The target was RidA, an actinomycete enamine deaminase of the YjgF/YER057c/UK114 family. Its site consisted mostly of loops and helices and mixed hydrophobic patches with polar and charged side chains. The binder was an antibody Fv.

Target sequence: MAMEKSTYDLGVPWEKAAGYAQAVKVGDTIYISGQLGHQADGSMVSPAPEGGPVDRSVMKDQLTQAYVNARTILDHFGCTFANVVEEVVFATDIKAALAVMREVRDEFYGAADKPQVANTTVGTTALALPGQVVEVKFIARVG

Starting Fv: VH: QVQLVQSGAEVKKPGASVKVSCKAFGYNLTDHVIHWVRQAPGQGLEWVGWIDFDYGKTNYAQKFQGRVTMTRDTSISTAYMELSRLRSDDTAVYYCARVHFFKPEEQIWGQGTMVTVSS VL: DIQMTQSPSSVSASVGDRVTIACRASESIYLNLNWYQQRPGKAPQLLIYAAYYLASGVPSRFSGSGSGTDFTLTINSLQPEDFATYYCQQTLSGESTFGGGTKLEIK

Co-folded model of the target and the binder:
């Protein structure tokens, strides 16, 4: 049988020209494209100036919005953050990212218990968009 | 110094259509979305929709689905909003606003276009 | 559809006063909130984006705070040019919505 894919887009402007979907579901597995801190109209919540250390509030705001966008995708598939099995955080300023990650993740995974999610957090020299400082890749399972 | 200049006031009868233009002067303008917002006399602001200037993607408020069409012409840096099957409660000032994806601090508004719908 | 409720609908104040204007969302919008100023007969102008960042050219006497459902615009030491109508706007959902406005009048 041919592999059946179900896709989802958030409705942001560049998706029409993009060569990818925001999410692809195959069987019980949802592959979510890297999420970043854009709003519904495509504008970034808190773009950072080039170079130097990233302000922690800028990192927090972009990371929060990346998780907000992931929540929207998860909701579409009838899932929550409890369905997330893997996340990879890419940050242009790893110190700023690590300083805010727990606070941000607690809002989405809940603060009561340790999240059952595999995590990788890495620094990188650049991300795809001007002023972007963080991107988060998710994999979820319907369950 | 970017300016948004909108077309002039329009008087229309119920059932007609109106097309409002919004032209950008100055640098133009990959990485922008144009919002359309209206304001009835003495009332608050109401979001109509947006059009992405680069890719032409649109997003409309449910209230206007089927009656509004937003387009743009990148060669003359102009966005358009057309509203059909006009009713008297469509009487409002129609604004365009430009939002840059990566410079949210720099939001530019047009001067507004009064559209009056009367029998 | 996310409803935005502003309070108060109007406020009277004097030059030099501190004024706060509240905006409440019907569900969490996180930080996806803008504030606008509209002077009589003029187009709106952006004051605050993402709940608390000042737009270009906006004086530091303006500040925004809040996240989730409850947001506040604060104007410290009112100036004559600040007498206007203020609107909040949620930018989270695909259908953006504005609050009903708060008219700031000179006392």
């Amino acid at each position: 049988m041919a592999m059946e894919k179900s896709t989802y887009d958030l409705g942001v402007p560049w998706e029409k020209a993009a060569g990818y979907a925001q999410a692809v579901k195959v069987g019980d597995t949802i592959y979510i494209s890297g999420q970043l801190g854009h709003q519904a109209d495509g504008s970034m919540v808190s773009p950072a100036p080039e170079g130097g250390p990233v302000d922690r509030s800028v990192m927090k705001d972009q990371l929060t919005q990346a998780y907000v966008n992931a929540r929207t995708i998860l909701d579409h598939f009838g899932c929550t953050f409890a369905n997330v099995v893997e996340e990879v955080v890419f940050a242009t300023d790893i110190k700023a990212a690590l300083a805010v990650m727990r606070e941000v993740r607690d809002e989405f995974y809940g603060a009561a218990d340790k999240p059952q999610v595999a995590n990788t957090t890495v620094g990188t020299t650049a991300l795809a968009l001007p002023g972007q400082v963080v991107e988060v890749k998710f994999i979820a399972r319907v369950g | 110094q970017v300016q948004l200049v909108q077309s002039g006031a329009e008087v229309k009868k119920p059932g007609a259509s109106v097309k409002v233009s919004c032209k950008a002067f100055g640098y133009n303008l990959t990485d922008h979305v144009i919002h359309w917002v209206r304001q009835a006399p003495g009332q608050g602001l109401e979001w109509v929709g947006w059009i992405d200037f680069d890719y032409g993607k649109t997003n409309y408020a449910q209230k206007f689905q089927g009656r509004v069409t937003m387009t743009r012409d990148t060669s003359i840096s102009t966005a358009y909003m057309e509203l059909s099957r006009l009713r008297s409660d469509d009487t409002a000032v129609y604004y365009c606003a430009r939002v840059h994806f990566f410079k949210p601090e720099e939001q530019i508004w047009g001067q507004g276009t009064m559209v009056t719908v009367s029998s | 559809d996310i409803q935005m409720t502003q309070s108060p609908s109007s406020v009277s104040a004097s030059v030099g006063d501190r004024v706060t204007i509240a905006c409440r969302a019907s569900e969490s919008i996180y930080l996806n909130l803008n504030w606008y100023q509209q002077r009589p007969g003029k187009a709106p102008q952006l004051l605050i984006y993402a709940a608390y960042y000042l737009a270009s050219g906006v004086p530091s006497r303006f500040s925004g705070s809040g996240s989730g459902t409850d947001f506040t615009l604060t104007i410290n030491s009112l100036q004559p040019e600040d007498f206007a109508t203020y609107y909040c706007q949620q930018t989270l959902s695909g259908e953006s919505t504005f609050g009903g406005g708060t008219k700031l009048e000179i006392k």

All structures and effects on binding came from modeling, and none was tested by experiment. Binder residues carry the prefix H: (heavy chain) or L: (light chain), target residues have none, and numbering is sequential along each chain. Each mutant was made from and compared with the reference, the best design up to that point.

## Mutant 1: L:N32R

L:N32R greatly reduced predicted binding. The CDR-L1 asparagine had hydrogen-bonded to Q65, whereas the mutant could not be placed reliably on the target. A long, charged arginine probably did not fit a space suited to a small amide.

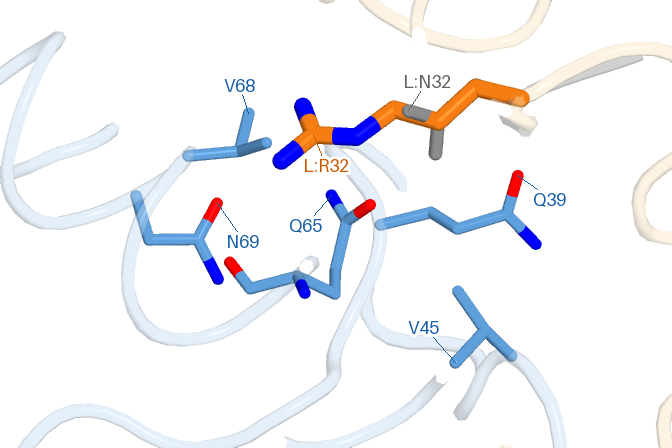
L:N32R is overlaid on the reference pose near Q39, Q65 and V68, with the old side chain gray, the new one orange and target residues blue. Here and below, any dashes link polar atoms that lie close in one sampled model; the description keeps to bonds found in a majority of the models.

## Mutant 2: H:F102Y

With H:F102Y, predicted binding was essentially unchanged. In CDR-H3, phenylalanine lay against M44, L129 and P130, while tyrosine kept only the P130 contact. Retaining an aromatic ring seemed sufficient at this hydrophobic patch.

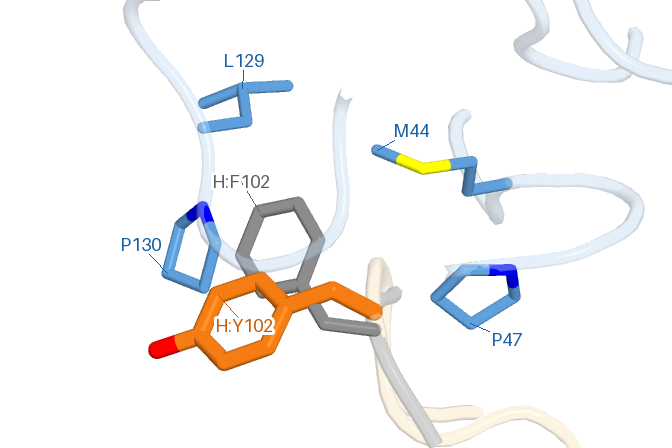
H:F102Y is shown with M44, P47, L129 and P130.

## Mutant 3: L:Y53S

L:Y53S left predicted binding about the same. The CDR-L2 tyrosine had touched S46 and D61 and hydrogen-bonded to the latter, but serine made no lasting contact. Elsewhere, L:Y30 gained contact with T64 and H:K57 lost contact with V12. The tyrosine apparently contributed little on balance.

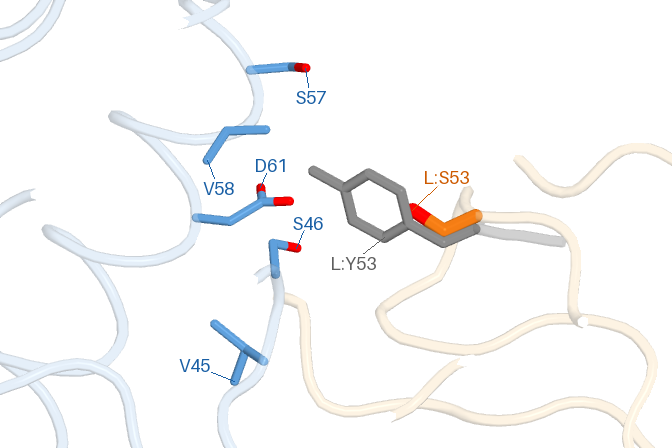
L:Y53S is shown with S46, S57 and D61.

## Mutant 4: H:V33T

Predicted binding was effectively unchanged by H:V33T. The CDR-H1 valine rested against D41, and the similarly sized threonine hydrogen-bonded to that residue's backbone. The new bond may only have repaid the cost of removing water from the hydroxyl.

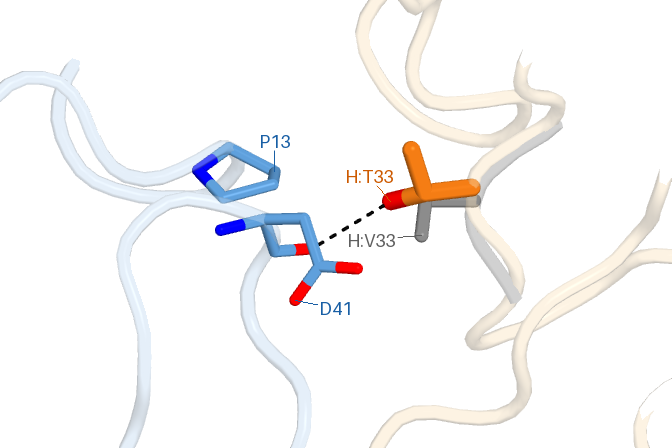
H:V33T is shown beside P13 and D41.

## Mutant 5: L:T91D

L:T91D sharply reduced predicted binding. Threonine in CDR-L3 had formed a hydrogen bond with Q39, and no dependable complex emerged with aspartate. One plausible cause was the burial of a negative charge against a neutral partner.

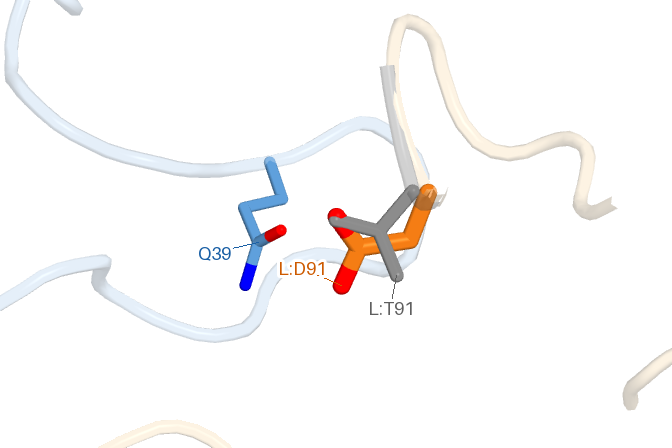
L:T91D is overlaid on the reference pose beside Q39.

## Mutant 6: H:F102I

Predicted binding was greatly reduced by H:F102I. Phenylalanine had covered M44, L129 and P130, but the mutant's position was too uncertain to assign contacts. Since tyrosine was tolerated, the patch seemed to need a flat ring, which the branched isoleucine lacked despite being hydrophobic.

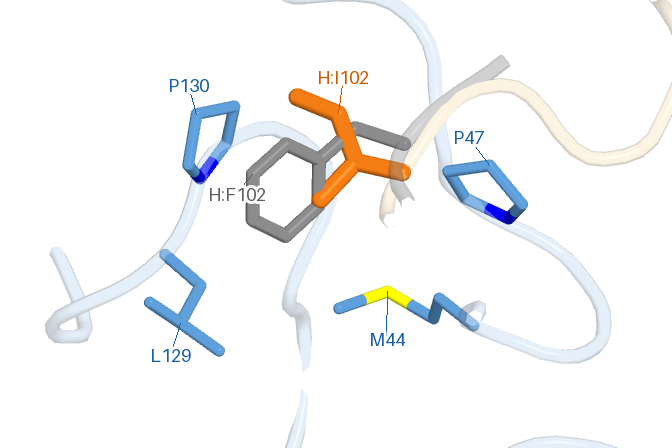
H:F102I is overlaid on the reference pose near M44, L129 and P130.

## Mutant 7: L:Y30H

After L:Y30H, predicted binding stayed much the same. The CDR-L1 tyrosine lay against V68, E107 and F108 and hydrogen-bonded to R71. Histidine kept the V68 contact and hydrogen-bonded to E107 instead, while L:L31 lost contact with T64. A smaller polar ring appeared to be an adequate substitute.

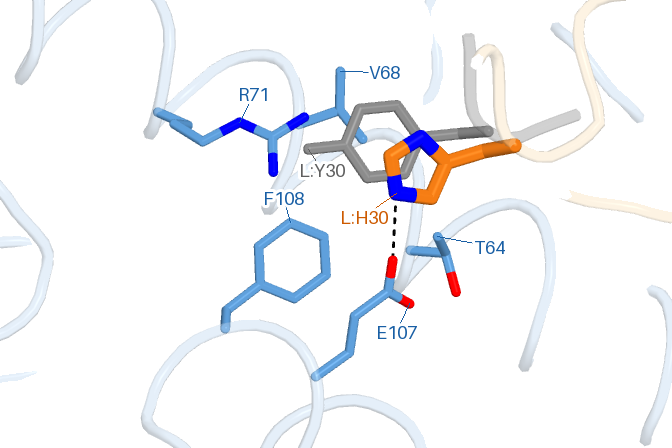
L:Y30H is shown with V68, R71, E107 and F108.

## Mutant 8: H:F101H

H:F101H strongly reduced predicted binding. This CDR-H3 phenylalanine had nestled against P13, G42 and S43, with a hydrogen bond joining its backbone to that of M44. The mutant gave no trustworthy binding arrangement. Its smaller, more polar ring may have failed to provide the packing that held the two backbones together.

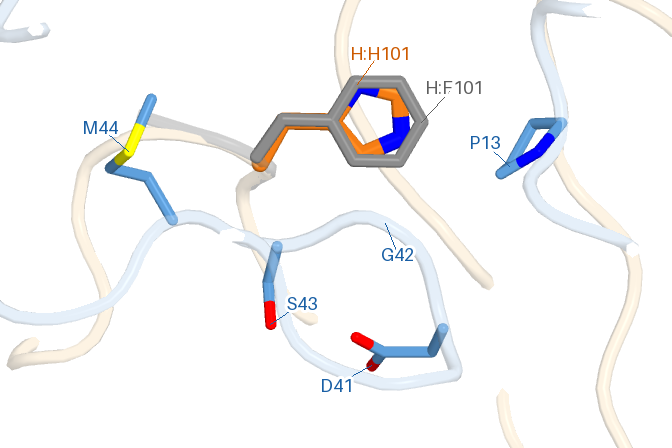
H:F101H is shown with P13, G42, S43 and M44.

## Mutant 9: H:D52R

With H:D52R, predicted binding was greatly reduced. The CDR-H2 aspartate had sat against P13, whereas the arginine mutant could not be positioned with confidence. Crowding near the proline was a likely explanation, although the charge had also been reversed.

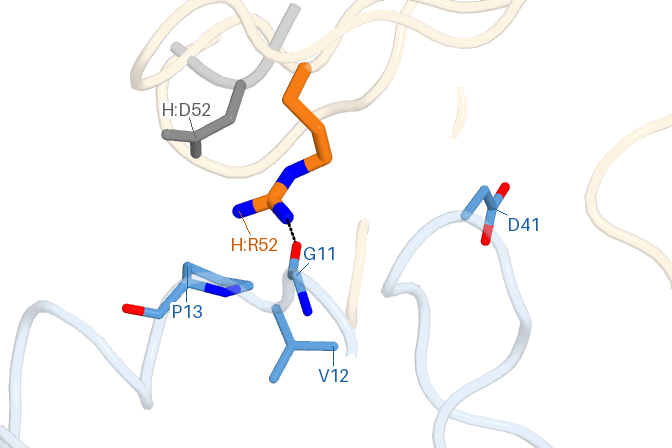
H:D52R is shown with G11, V12, P13 and D41.

## Mutant 10: H:D52A

H:D52A improved predicted binding. Alanine preserved the contact with P13, although H:F101 lost contact with S43 and L:L31 with T64. A small nonpolar group probably suited the proline ring better than either charged aspartate or bulky, charged arginine. This mutant replaced the starting design as the reference.

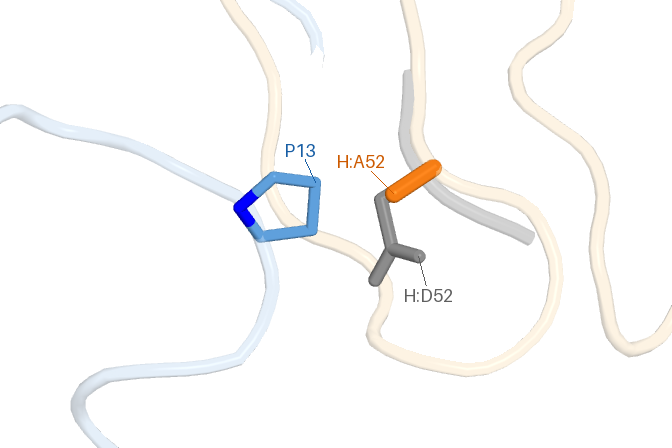
H:D52A is shown beside P13.

## Mutant 11: L:G94K

Predicted binding improved with L:G94K. Glycine in CDR-L3 had only grazed A40, while lysine formed a hydrogen bond to the backbone of L10. Its length presumably brought a donor within reach of that target loop. The reference now carried H:D52A + L:G94K.

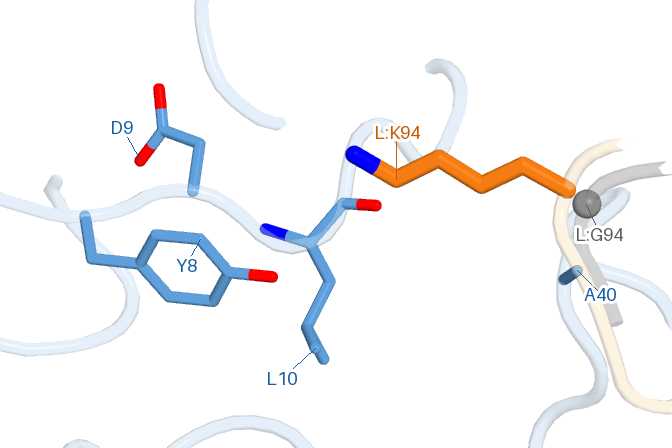
L:G94K is shown with Y8, D9, L10 and A40.

## Mutant 12: L:Y30M

L:Y30M reduced predicted binding. Methionine retained the contacts with V68, E107 and F108 but lost the hydrogen bond to R71, while H:F101 regained contact with S43. Tyrosine and histidine each offered a ring and a hydrogen bond, so either feature, or both, may have mattered here.

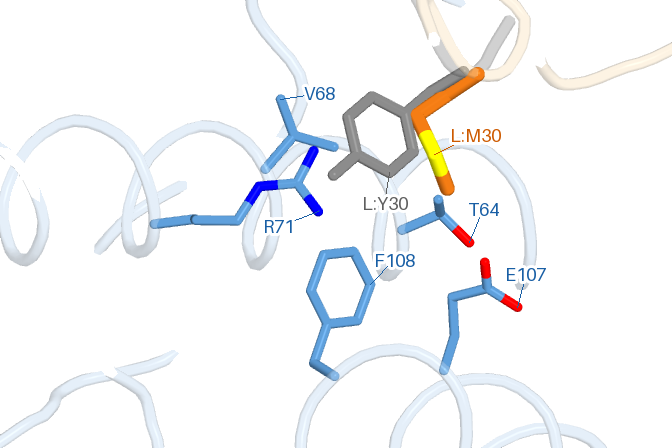
L:Y30M is shown with V68, R71, E107 and F108.

## Mutant 13: L:Y53R

With L:Y53R, predicted binding improved. Arginine kept tyrosine's contact with S46 and replaced its hydrogen bond to D61 with a salt bridge. It also hydrogen-bonded to S46 and to both the side chain and backbone of S57. Elsewhere, L:Y52 gained packing against D61, as did H:F101 against S43.

Because serine had made no difference, the gain probably came from adding a long, positive hydrogen-bond donor to this acidic, polar patch, rather than from removing the ring. The mutation was carried into the reference.

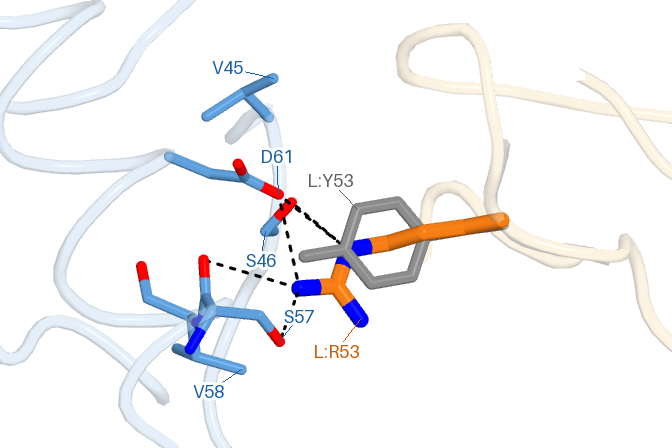
L:Y53R is shown with S46, S57 and D61.

## Mutant 14: L:S93D

L:S93D left predicted binding essentially unchanged. Serine and aspartate alike only brushed A40, suggesting that this CDR-L3 position was too peripheral for the added charge to matter.

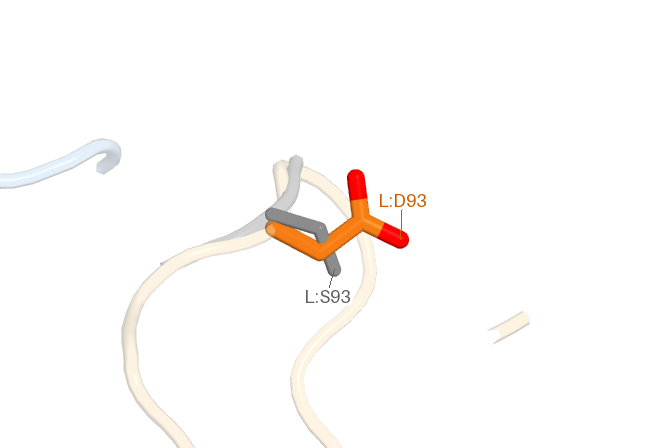
L:S93D is shown with no target residue near enough to draw.

## Mutant 15: H:F102Y

Made on the updated reference, H:F102Y again left predicted binding about the same. Tyrosine lost the M44 contact but this time touched both L129 and P130. The result supported the inference that the ring mattered and the hydroxyl added little.

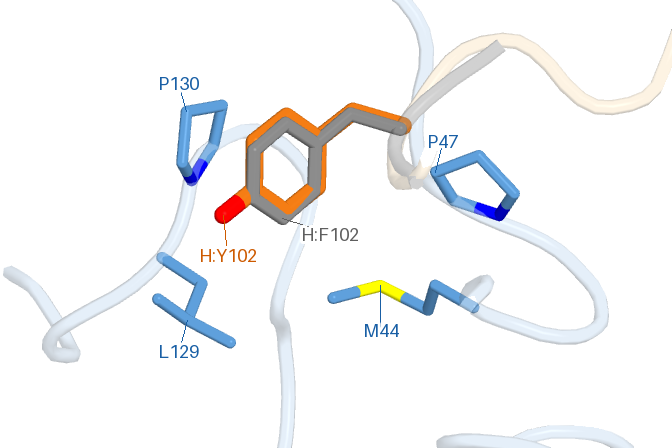
H:F102Y is shown beside M44, P47, L129 and P130.

## Mutant 16: H:Y55F

Predicted binding was practically unchanged by H:Y55F. Both rings at this CDR-H2 position rested on P13, W14 and A17, so the hydroxyl appeared dispensable on this nonpolar surface.

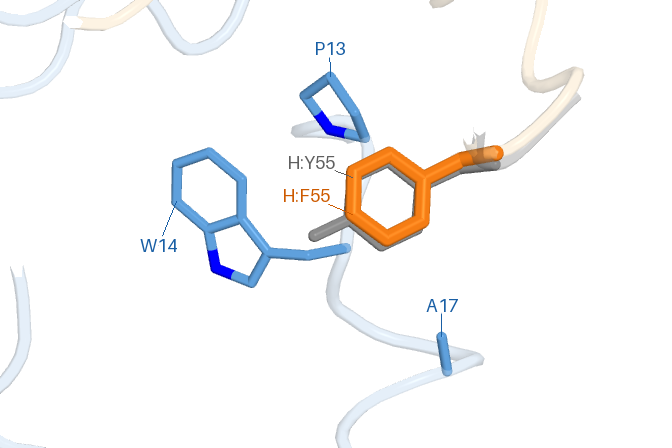
H:Y55F is shown with P13, W14 and A17.

## The resulting design

The best design carried H:D52A + L:G94K + L:Y53R. Its predicted binding was greatly improved over the start, and its interface was modeled with confidence.

Final Fv: VH: QVQLVQSGAEVKKPGASVKVSCKAFGYNLTDHVIHWVRQAPGQGLEWVGWIAFDYGKTNYAQKFQGRVTMTRDTSISTAYMELSRLRSDDTAVYYCARVHFFKPEEQIWGQGTMVTVSS VL: DIQMTQSPSSVSASVGDRVTIACRASESIYLNLNWYQQRPGKAPQLLIYAAYRLASGVPSRFSGSGSGTDFTLTINSLQPEDFATYYCQQTLSKESTFGGGTKLEIK

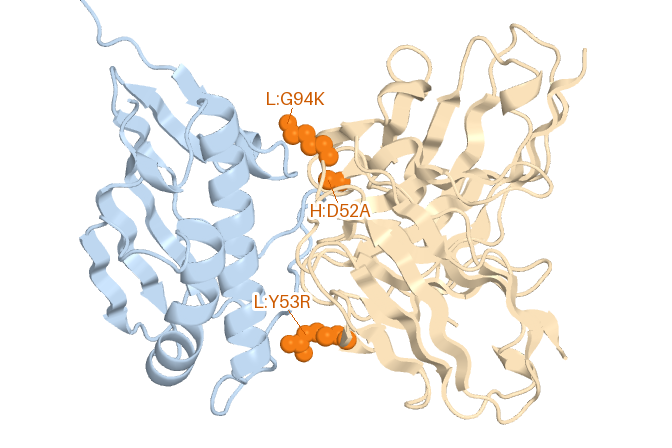
The whole final complex is shown with the target pale blue, the binder pale orange and side chains that differ from the start as orange spheres.

On the heavy chain, the predictions favored nonpolar packing: a small alanine at H:52 against P13, phenylalanine at H:101 beside P13 and the G42–M44 loop, and phenylalanine or tyrosine at H:102 and H:55. Contacts of H:H35 and H:W50 with D41 persisted, but those positions were never varied.

On the light chain, they favored well-placed polar groups: arginine at L:53 facing S46, S57 and D61, lysine at L:94 reaching the L10 backbone, and a hydrogen-bonding ring at L:30. Compact, neutral L:N32 and L:T91 suited Q65 and Q39, respectively.

The predictions argued against arginine at H:52 or L:32, aspartate at L:91, histidine at H:101, isoleucine at H:102 and, less strongly, methionine at L:30. Added charge was favored only where it found a complementary partner in the modeled complex.